A binder that meets its target along the edge of a strand faces a twofold chemical problem. Backbone groups that give up water must find hydrogen-bond partners, and the neighbouring side chains must fit a surface that mixes nonpolar patches with charges. The target here is a bacterial DUF2185 domain-containing protein, and the binder is a 92-residue miniprotein. All structures and binding effects described here come from computation, and none was measured.

The target sequence is: MHSHQFDHWPFADAHNTASFSTTKVVREHLPVLMVSHDADGAWQFLDASTDEPGEALLVCMACMYERDQSLEQIADLPLGWSAWRQEVGGTWERFENPPEDDDEDADSTD

The starting binder sequence is: MKKKHRKRRFPATVILDDFEIEFNFVVPDENFEIAIELAEKYDDFLELFEAMRKYAPIEPTIKGANEENYKLLKENAKQIAKLIRYKLRKAR

Co-folded model of the target and the binder:
Amino acid sequence: MHSHQFDHWPFADAHNTASFSTTKVVREHLPVLMVSHDADGAWQFLDASTDEPGEALLVCMACMYERDQSLEQIADLPLGWSAWRQEVGGTWERFENPPEDDDEDADSTD
Amino acid sequence: MKKKHRKRRFPATVILDDFEIEFNFVVPDENFEIAIELAEKYDDFLELFEAMRKYAPIEPTIKGANEENYKLLKENAKQIAKLIRYKLRKAR
């Protein structure tokens, strides 16, 4: 049995909660530079690429945290907020997501 | 007729802790609009999977299947349905 072992788990969500990401982050190992905590509770961890977006997939939050523990810095991101950074190790800039009729993640949740 | 319908395959990948599953939706062209309608109606993966069975079979590839992994799929059923809906809408 393989388990993720952390001194503490920084998110309010259970560690096996599925989050949205892309093959760019998960398969190609691009860094997480954009994070969204959507109003419906879903988390997104993206590399902020805009010219060739990877294919969407689900990955457990523990898997994401194991690869980048600096994500704890935005684990308290409120529902409906996003955080962006220029590079790994950089400062996160937090901003409120646009109104619900203009969802940033382009998901078809409705 | 030979049942050789034009079909599209939509892989959707879920990586949960100690297993990875890929759902391959095999959607015949004549059922594509029905599949989208069902994906918009049901927001729980188990309900969606059952509703789509007749119209758009799902061929999962499951590694490490067991009772614990099934529990994880149930706990994340809404996220899985959301991914499926996104994939179908994107392919329109």

In the starting model, the binder's first strand pairs with the target backbone at Leu58 and Cys60, using Thr13 and Ile15. The binder's third helix lies alongside, over target Ala18, Phe20 and the stretch from Ala56 to Leu58. Salt bridges join binder Glu20 to target Arg27, binder Lys82 to target Asp38 and Asp40, and binder Lys87 to target Glu55. Each variant is made from, and compared with, the best design so far, called the incumbent. All changes are to binder residues.

The first variant, Phe19Met, leaves predicted binding essentially unchanged. The position lies in the binder's second strand, where neither the aromatic ring nor the flexible thioether keeps steady contact with the target. The exchange of one nonpolar side chain for another seems to matter little here, and the starting design remains the incumbent.

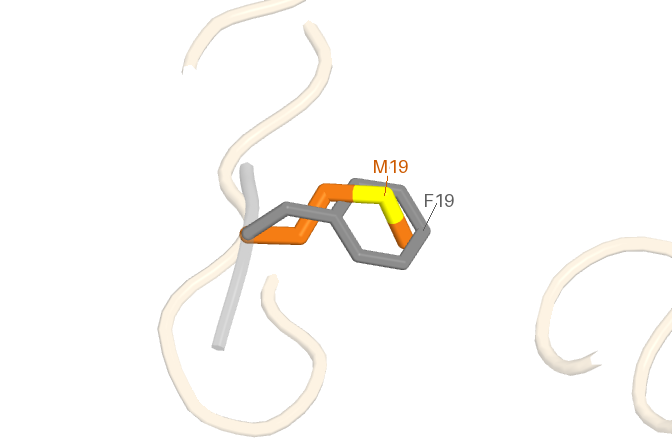
Phe19Met, with no target residue near enough to draw; in the close-ups the old side chain is gray, the new one orange and target residues blue. Here and below, any dashes link polar atoms that lie close in one sampled model; the text goes by what most predictions agree on, which may be fewer bonds.

With Leu83Gln, predicted binding is greatly reduced. Leu83 projects from the third helix onto a nonpolar patch formed by target Phe20, Ala56, Leu57 and Leu58. Glutamine is similar in size but ends in an amide, which is costly to bury without hydrogen-bond partners. That is a plausible cause, although the variant yields no reliable model of the complex in which to check it. Leucine is retained.

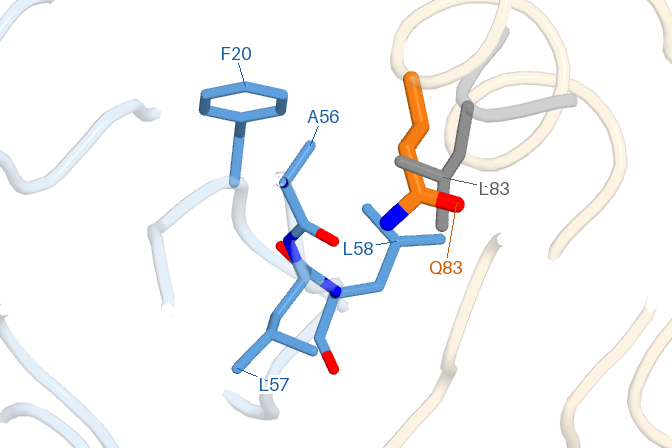
Leu83Gln, shown with target Phe20, Ala56, Leu57 and Leu58.

The pair Ile15Phe and Lys87His is predicted to be harmful. In the first strand, phenylalanine preserves the backbone hydrogen bonds of isoleucine to target Leu58 and Cys60, along with its contact with Val59. In the third helix, histidine still bonds to the backbone of target Ala56, but it only rests against Glu55, where lysine forms a salt bridge. Binder Glu20 also loses its salt bridge to target Arg27. Weaker charge pairing may explain the decline, but the share of each change is unknown, and both are discarded.

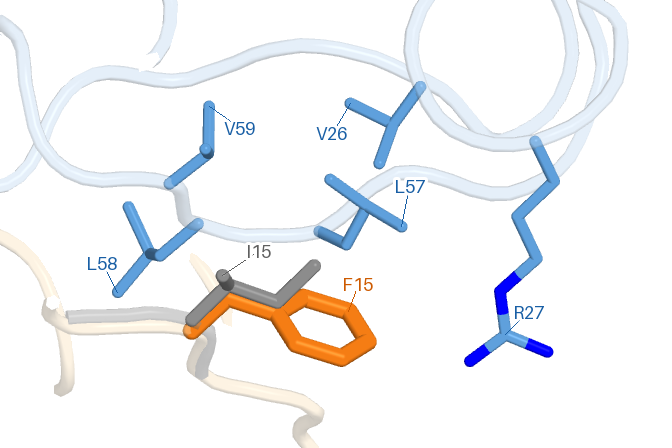
Ile15Phe, shown with target Val26, Arg27, Leu57, Leu58 and Val59.

Combining Asp17Tyr with Lys82Asp has no appreciable effect on predicted binding. Asp17, in the loop after the binder's first strand, only grazes the target, whereas tyrosine settles against target Asn16 and Cys60. At helix position 82, aspartate keeps the contact with target Phe20 but gives up the salt bridges to Asp38 and Asp40, and places a negative charge near Asp40. Either a gain in the loop offsets a loss on the helix, or neither matters much. The incumbent stands.

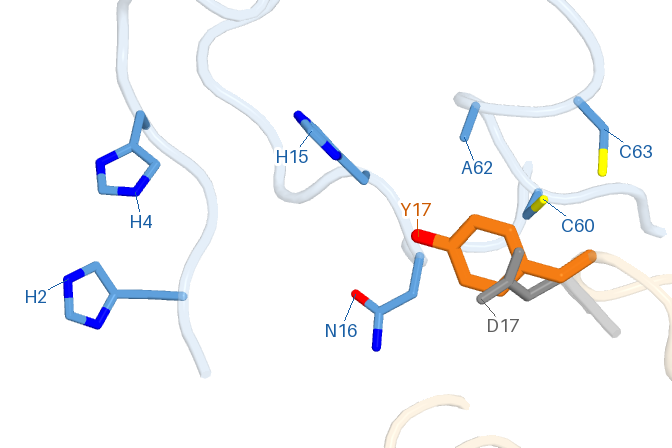
Asp17Tyr, shown with nearby target residues including His2, His4, Asn16, Cys60 and Cys63.

Predicted binding is reduced when Lys82Arg is joined by Leu83Phe. Arginine reproduces the salt bridges of lysine and its contact with target Phe20, and phenylalanine covers the same patch as leucine. Elsewhere, binder Thr13 gains a contact with target Leu57, while binder Gln79 loses one with target Leu58. The larger, rigid ring may shift the helix a little, but the contacts give no clear explanation and the arginine cannot be excluded as a cause. Neither change is kept.

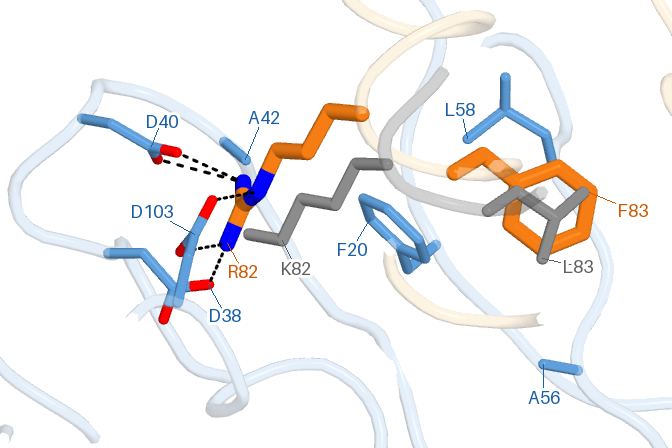
Lys82Arg and Leu83Phe, shown with target residues including Phe20, Asp38, Asp40, Ala56 and Leu58.

Asp17Asn together with Ile80Thr is predicted to be harmless. The neutral asparagine, like the aspartate, makes only glancing contact, here with target Cys60 and Cys63. In the third helix, Ile80 lies against target Leu58, which the smaller and more polar threonine scarcely reaches. The result suggests that close packing at position 80 is dispensable, but it brings no advance over the incumbent.

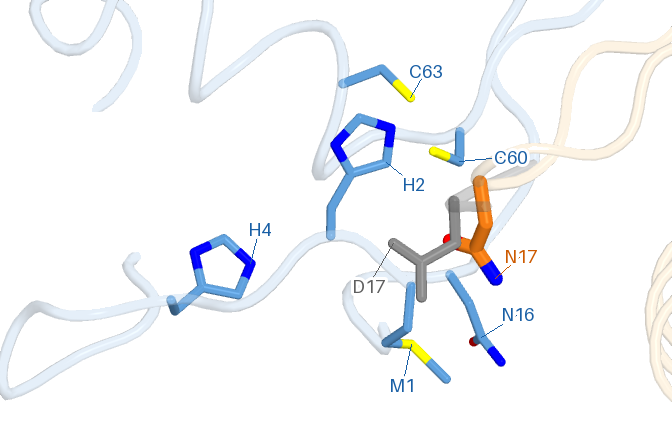
Asp17Asn, shown with target Met1, His2, His4, Asn16, Cys60 and Cys63.

With Ala91Leu, predicted binding is improved. The position is near the end of the third helix, and neither alanine nor leucine has a persistent contact with the target, so the contacts do not explain the gain. An indirect effect on the helix or on the binder's own packing is conceivable. This variant becomes the incumbent, and Leu91 is carried forward.

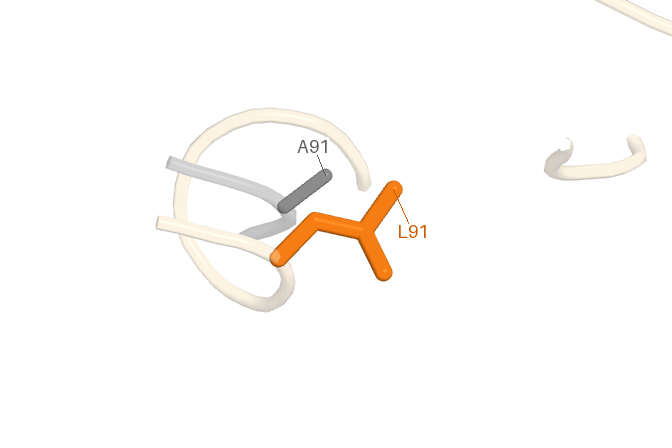
Ala91Leu, with no target residue near enough to draw.

The combination of Ile15Trp and Ile80Asp is predicted to be very harmful, and no dependable bound arrangement emerges. In the incumbent, Ile15 sits in the paired strand against target Val59, and Ile80 touches target Leu58. Tryptophan may be too bulky for the first site, while aspartate brings a charge to a nonpolar neighbour at the second. Either could be responsible, and the pair is set aside.

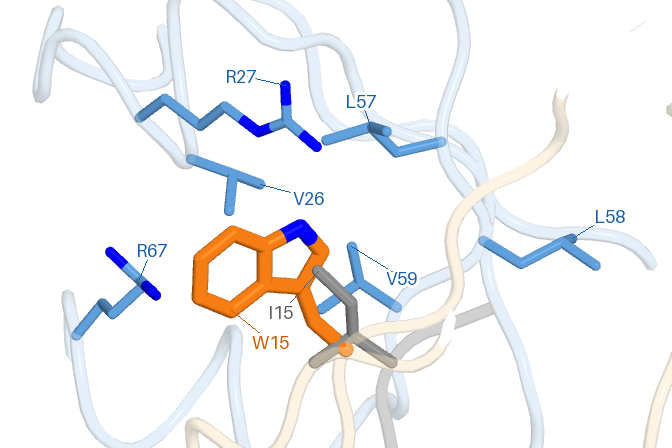
Ile15Trp, shown with target Val26, Arg27, Leu57, Leu58, Val59 and Arg67.

Ile80Met leaves predicted binding about where it was. Methionine takes over the contact of isoleucine with target Leu58, and binder Pro11 comes to lie against target Glu55. Taken with the earlier threonine, this suggests that position 80 accepts uncharged side chains of quite different shapes. The incumbent keeps its isoleucine.

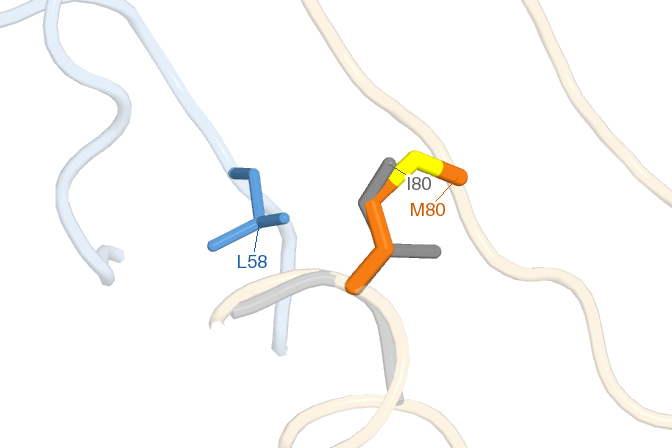
Ile80Met, shown with target Leu58.

A large reduction in predicted binding follows from Leu83Ala. The variant has no trustworthy docked structure, but a methyl group could hardly span target Phe20, Ala56, Leu57 and Leu58 as leucine does. Since alanine is nonpolar and well suited to a helix, the likely deficit is volume. The patch appears to need filling as well as a nonpolar partner, and Leu83 stays.

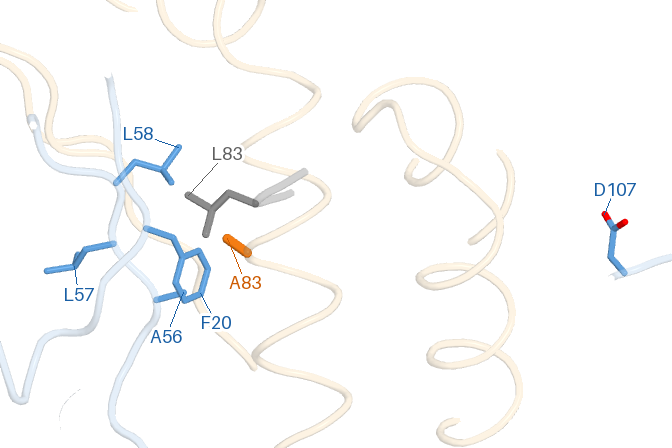
Leu83Ala, shown with target residues including Phe20, Ala56, Leu57 and Leu58.

When Ile15Lys is paired with Tyr86Glu, predicted binding is sharply reduced. Lysine maintains the backbone hydrogen bonds to target Leu58 and Cys60 but loses the side-chain contact with Val59. On the third helix, Tyr86 rests on target Ala56, whereas glutamate finds no lasting partner. Both changes trade a packing side chain for a charged one, and their effects cannot be separated. Strand pairing alone seems insufficient to sustain the interface, and the variant is dropped.

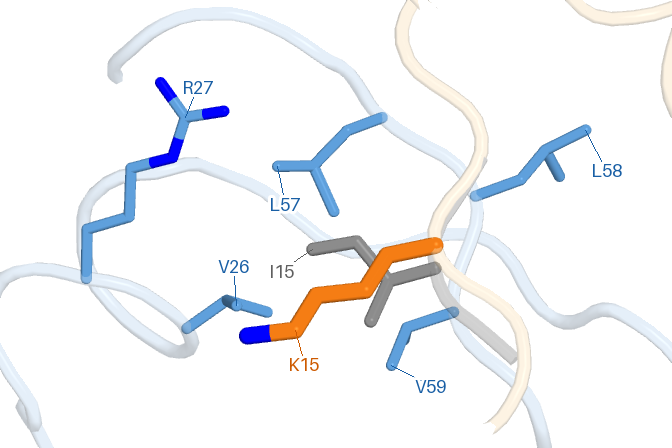
Ile15Lys, shown with target Val26, Arg27, Leu57, Leu58 and Val59.

Asn76His with Leu83Ile is predicted to do substantial harm, and the binder cannot be placed with confidence. In the incumbent's third helix, Asn76 lies against target Ala18 and hydrogen-bonds to its backbone, a geometry that an imidazole ring may not reproduce. Isoleucine matches the volume of Leu83 but branches closer to the backbone, which could spoil the fit to the nonpolar patch. Neither explanation is tested separately, and neither change is adopted.

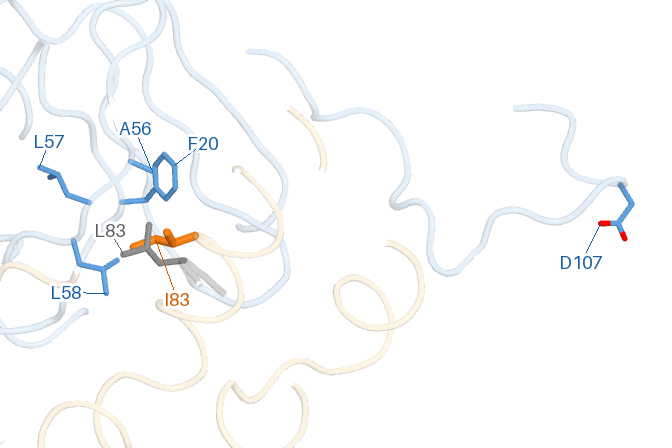
Leu83Ile, shown with target residues including Phe20, Ala56, Leu57 and Leu58.

The single change Lys87Leu is predicted to be harmful. Lysine forms a salt bridge with target Glu55, lies against Ala56 and donates a hydrogen bond to the Ala56 backbone. Leucine can make neither polar interaction and only brushes the two residues. Together with the histidine variant, which also lacks the salt bridge, this points to a need for a long, positively charged side chain. Lysine is retained.

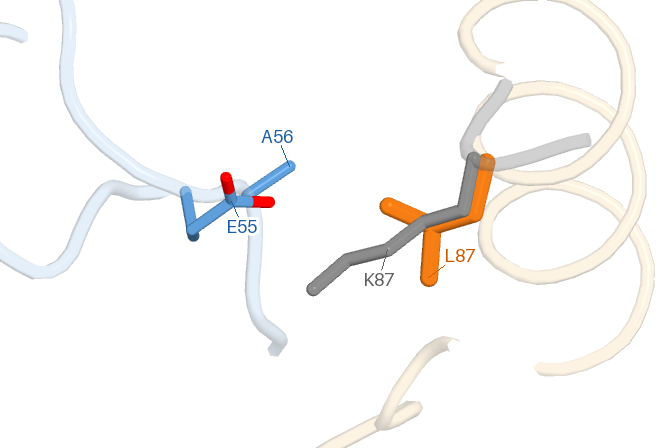
Lys87Leu, shown with target Glu55 and Ala56.

The pair Asp17Gly and Pro60Thr is predicted to be helpful. In the incumbent's model, Asp17 touches target Met1 and hydrogen-bonds to His4, while glycine makes only faint contact with His2, His4, Cys60 and Cys63. Binder position 60, in the third strand, has no steady target contact as either proline or threonine. Binder Pro11 gains a contact with target Glu55, but it does so in the neutral Ile80Met variant too, so the contacts leave the gain unexplained. Glycine might relax the loop, or threonine might suit the strand better than proline. Both changes pass into the new incumbent, with the credit unresolved.

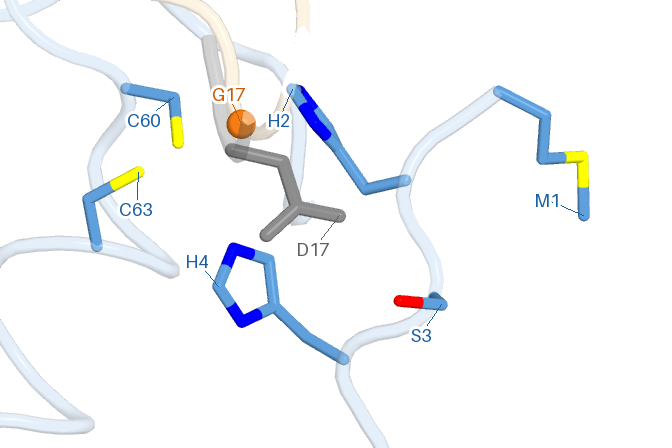
Asp17Gly, shown with target Met1, His2, Ser3, His4, Cys60 and Cys63.

Leu16Gly combined with Leu83Val greatly reduces predicted binding and gives no credible model of the complex. Leu16, in the binder's first strand, normally fits against target Ala18 and Cys60. Glycine removes that side chain and loosens the backbone, while valine probably falls short of the patch that Leu83 covers. The result agrees with the alanine variant at position 83, although it does not establish a separate cost at position 16. Both leucines are kept.

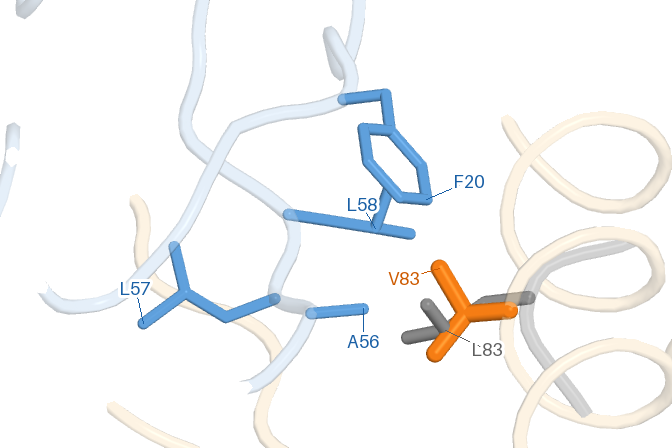
Leu83Val, shown with target Phe20, Ala56, Leu57 and Leu58.

Predicted binding is effectively unchanged by Ala12Val and Ile21Ala. These positions lie in the binder's first and second strands, and neither engages the target consistently before or after the change. A new contact between binder Asn76 and target Thr17 brings no evident benefit. The incumbent is unaltered.

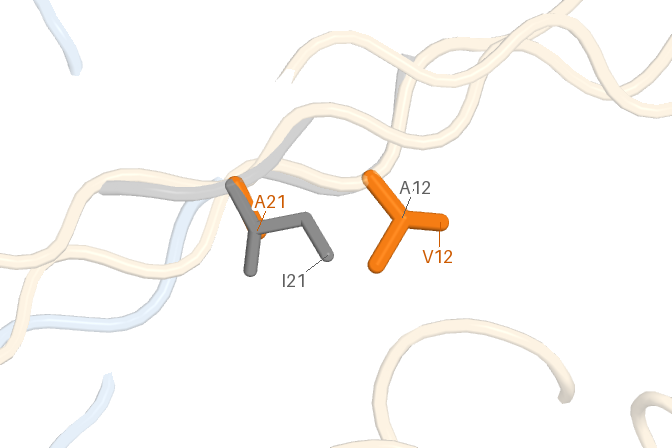
Ala12Val and Ile21Ala, with no target residue near enough to draw.

Pro11Thr is predicted to be harmless. The proline, in the first strand, lies against target Glu55, and threonine does not hold this contact. The salt bridge from binder Glu20 to target Arg27 also disappears. Both interactions therefore seem peripheral, which in turn makes the loss of that bridge a less likely cause of the decline with Ile15Phe and Lys87His. With nothing gained, proline remains.

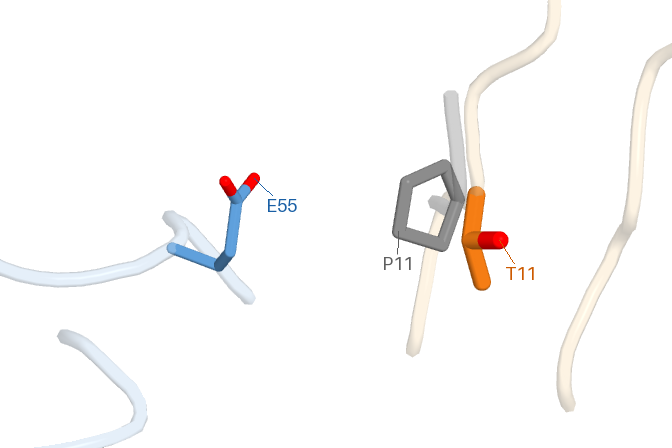
Pro11Thr, shown with target Glu55.

For Val14Ile with Leu83Gln, predicted binding is markedly reduced. In the first strand, isoleucine contacts target Leu58 just as valine does. Glutamine lies against target Phe20, Leu57 and Leu58 but loses Ala56, and binder Glu75 gains a hydrogen bond to target Asn16. Because Leu83Gln alone is predicted to be very harmful in the starting design, it is the probable cause here. An amide can occupy much of the patch, apparently without matching its chemistry, and the variant is not taken up.

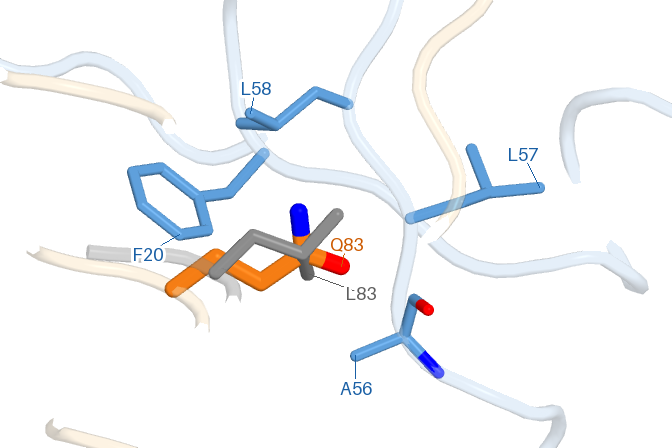
Leu83Gln, shown with target Phe20, Ala56, Leu57 and Leu58.

The best design overall carries Asp17Gly, Pro60Thr and Ala91Leu. Its predicted binding is greatly improved over the start, and its interface is modelled with confidence, even though none of these new residues makes firm contact with the target.

The final binder sequence is: MKKKHRKRRFPATVILGDFEIEFNFVVPDENFEIAIELAEKYDDFLELFEAMRKYAPIETTIKGANEENYKLLKENAKQIAKLIRYKLRKLR

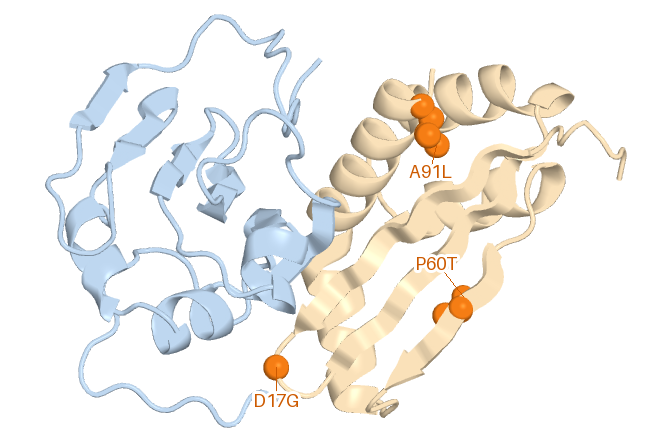
The final complex, with the target in pale blue, the binder in pale orange and the side chains that differ from the start as orange spheres.

The predictions favor a binder that pairs a strand with the target backbone at Leu58 and Cys60 and lays a helix over the adjacent nonpolar surface. The clearest preference is for leucine at binder position 83, facing target Phe20 and Ala56 to Leu58. Glutamine and alanine should be avoided there, and phenylalanine, isoleucine and valine, each tried only with another change, offer no encouragement. Next comes lysine at position 87, reaching target Glu55 and the Ala56 backbone, where a nonpolar replacement is disfavored.

On weaker evidence from paired changes, the predictions favor nonpolar side chains of moderate size at binder positions 15 and 16, asparagine at 76 for its hydrogen bonding to the target backbone, and tyrosine at 86 against target Ala56. Extra bulk or charge at position 15 and charge at 80 are best avoided. Positions 11, 17 and 19 appear permissive, as does 80 among uncharged residues, and the salt bridges from positions 20 and 82 may be dispensable. With the central contacts intact, the predictions also favor leucine at 91 and the combination of glycine at 17 with threonine at 60, probably for reasons that lie within the binder itself.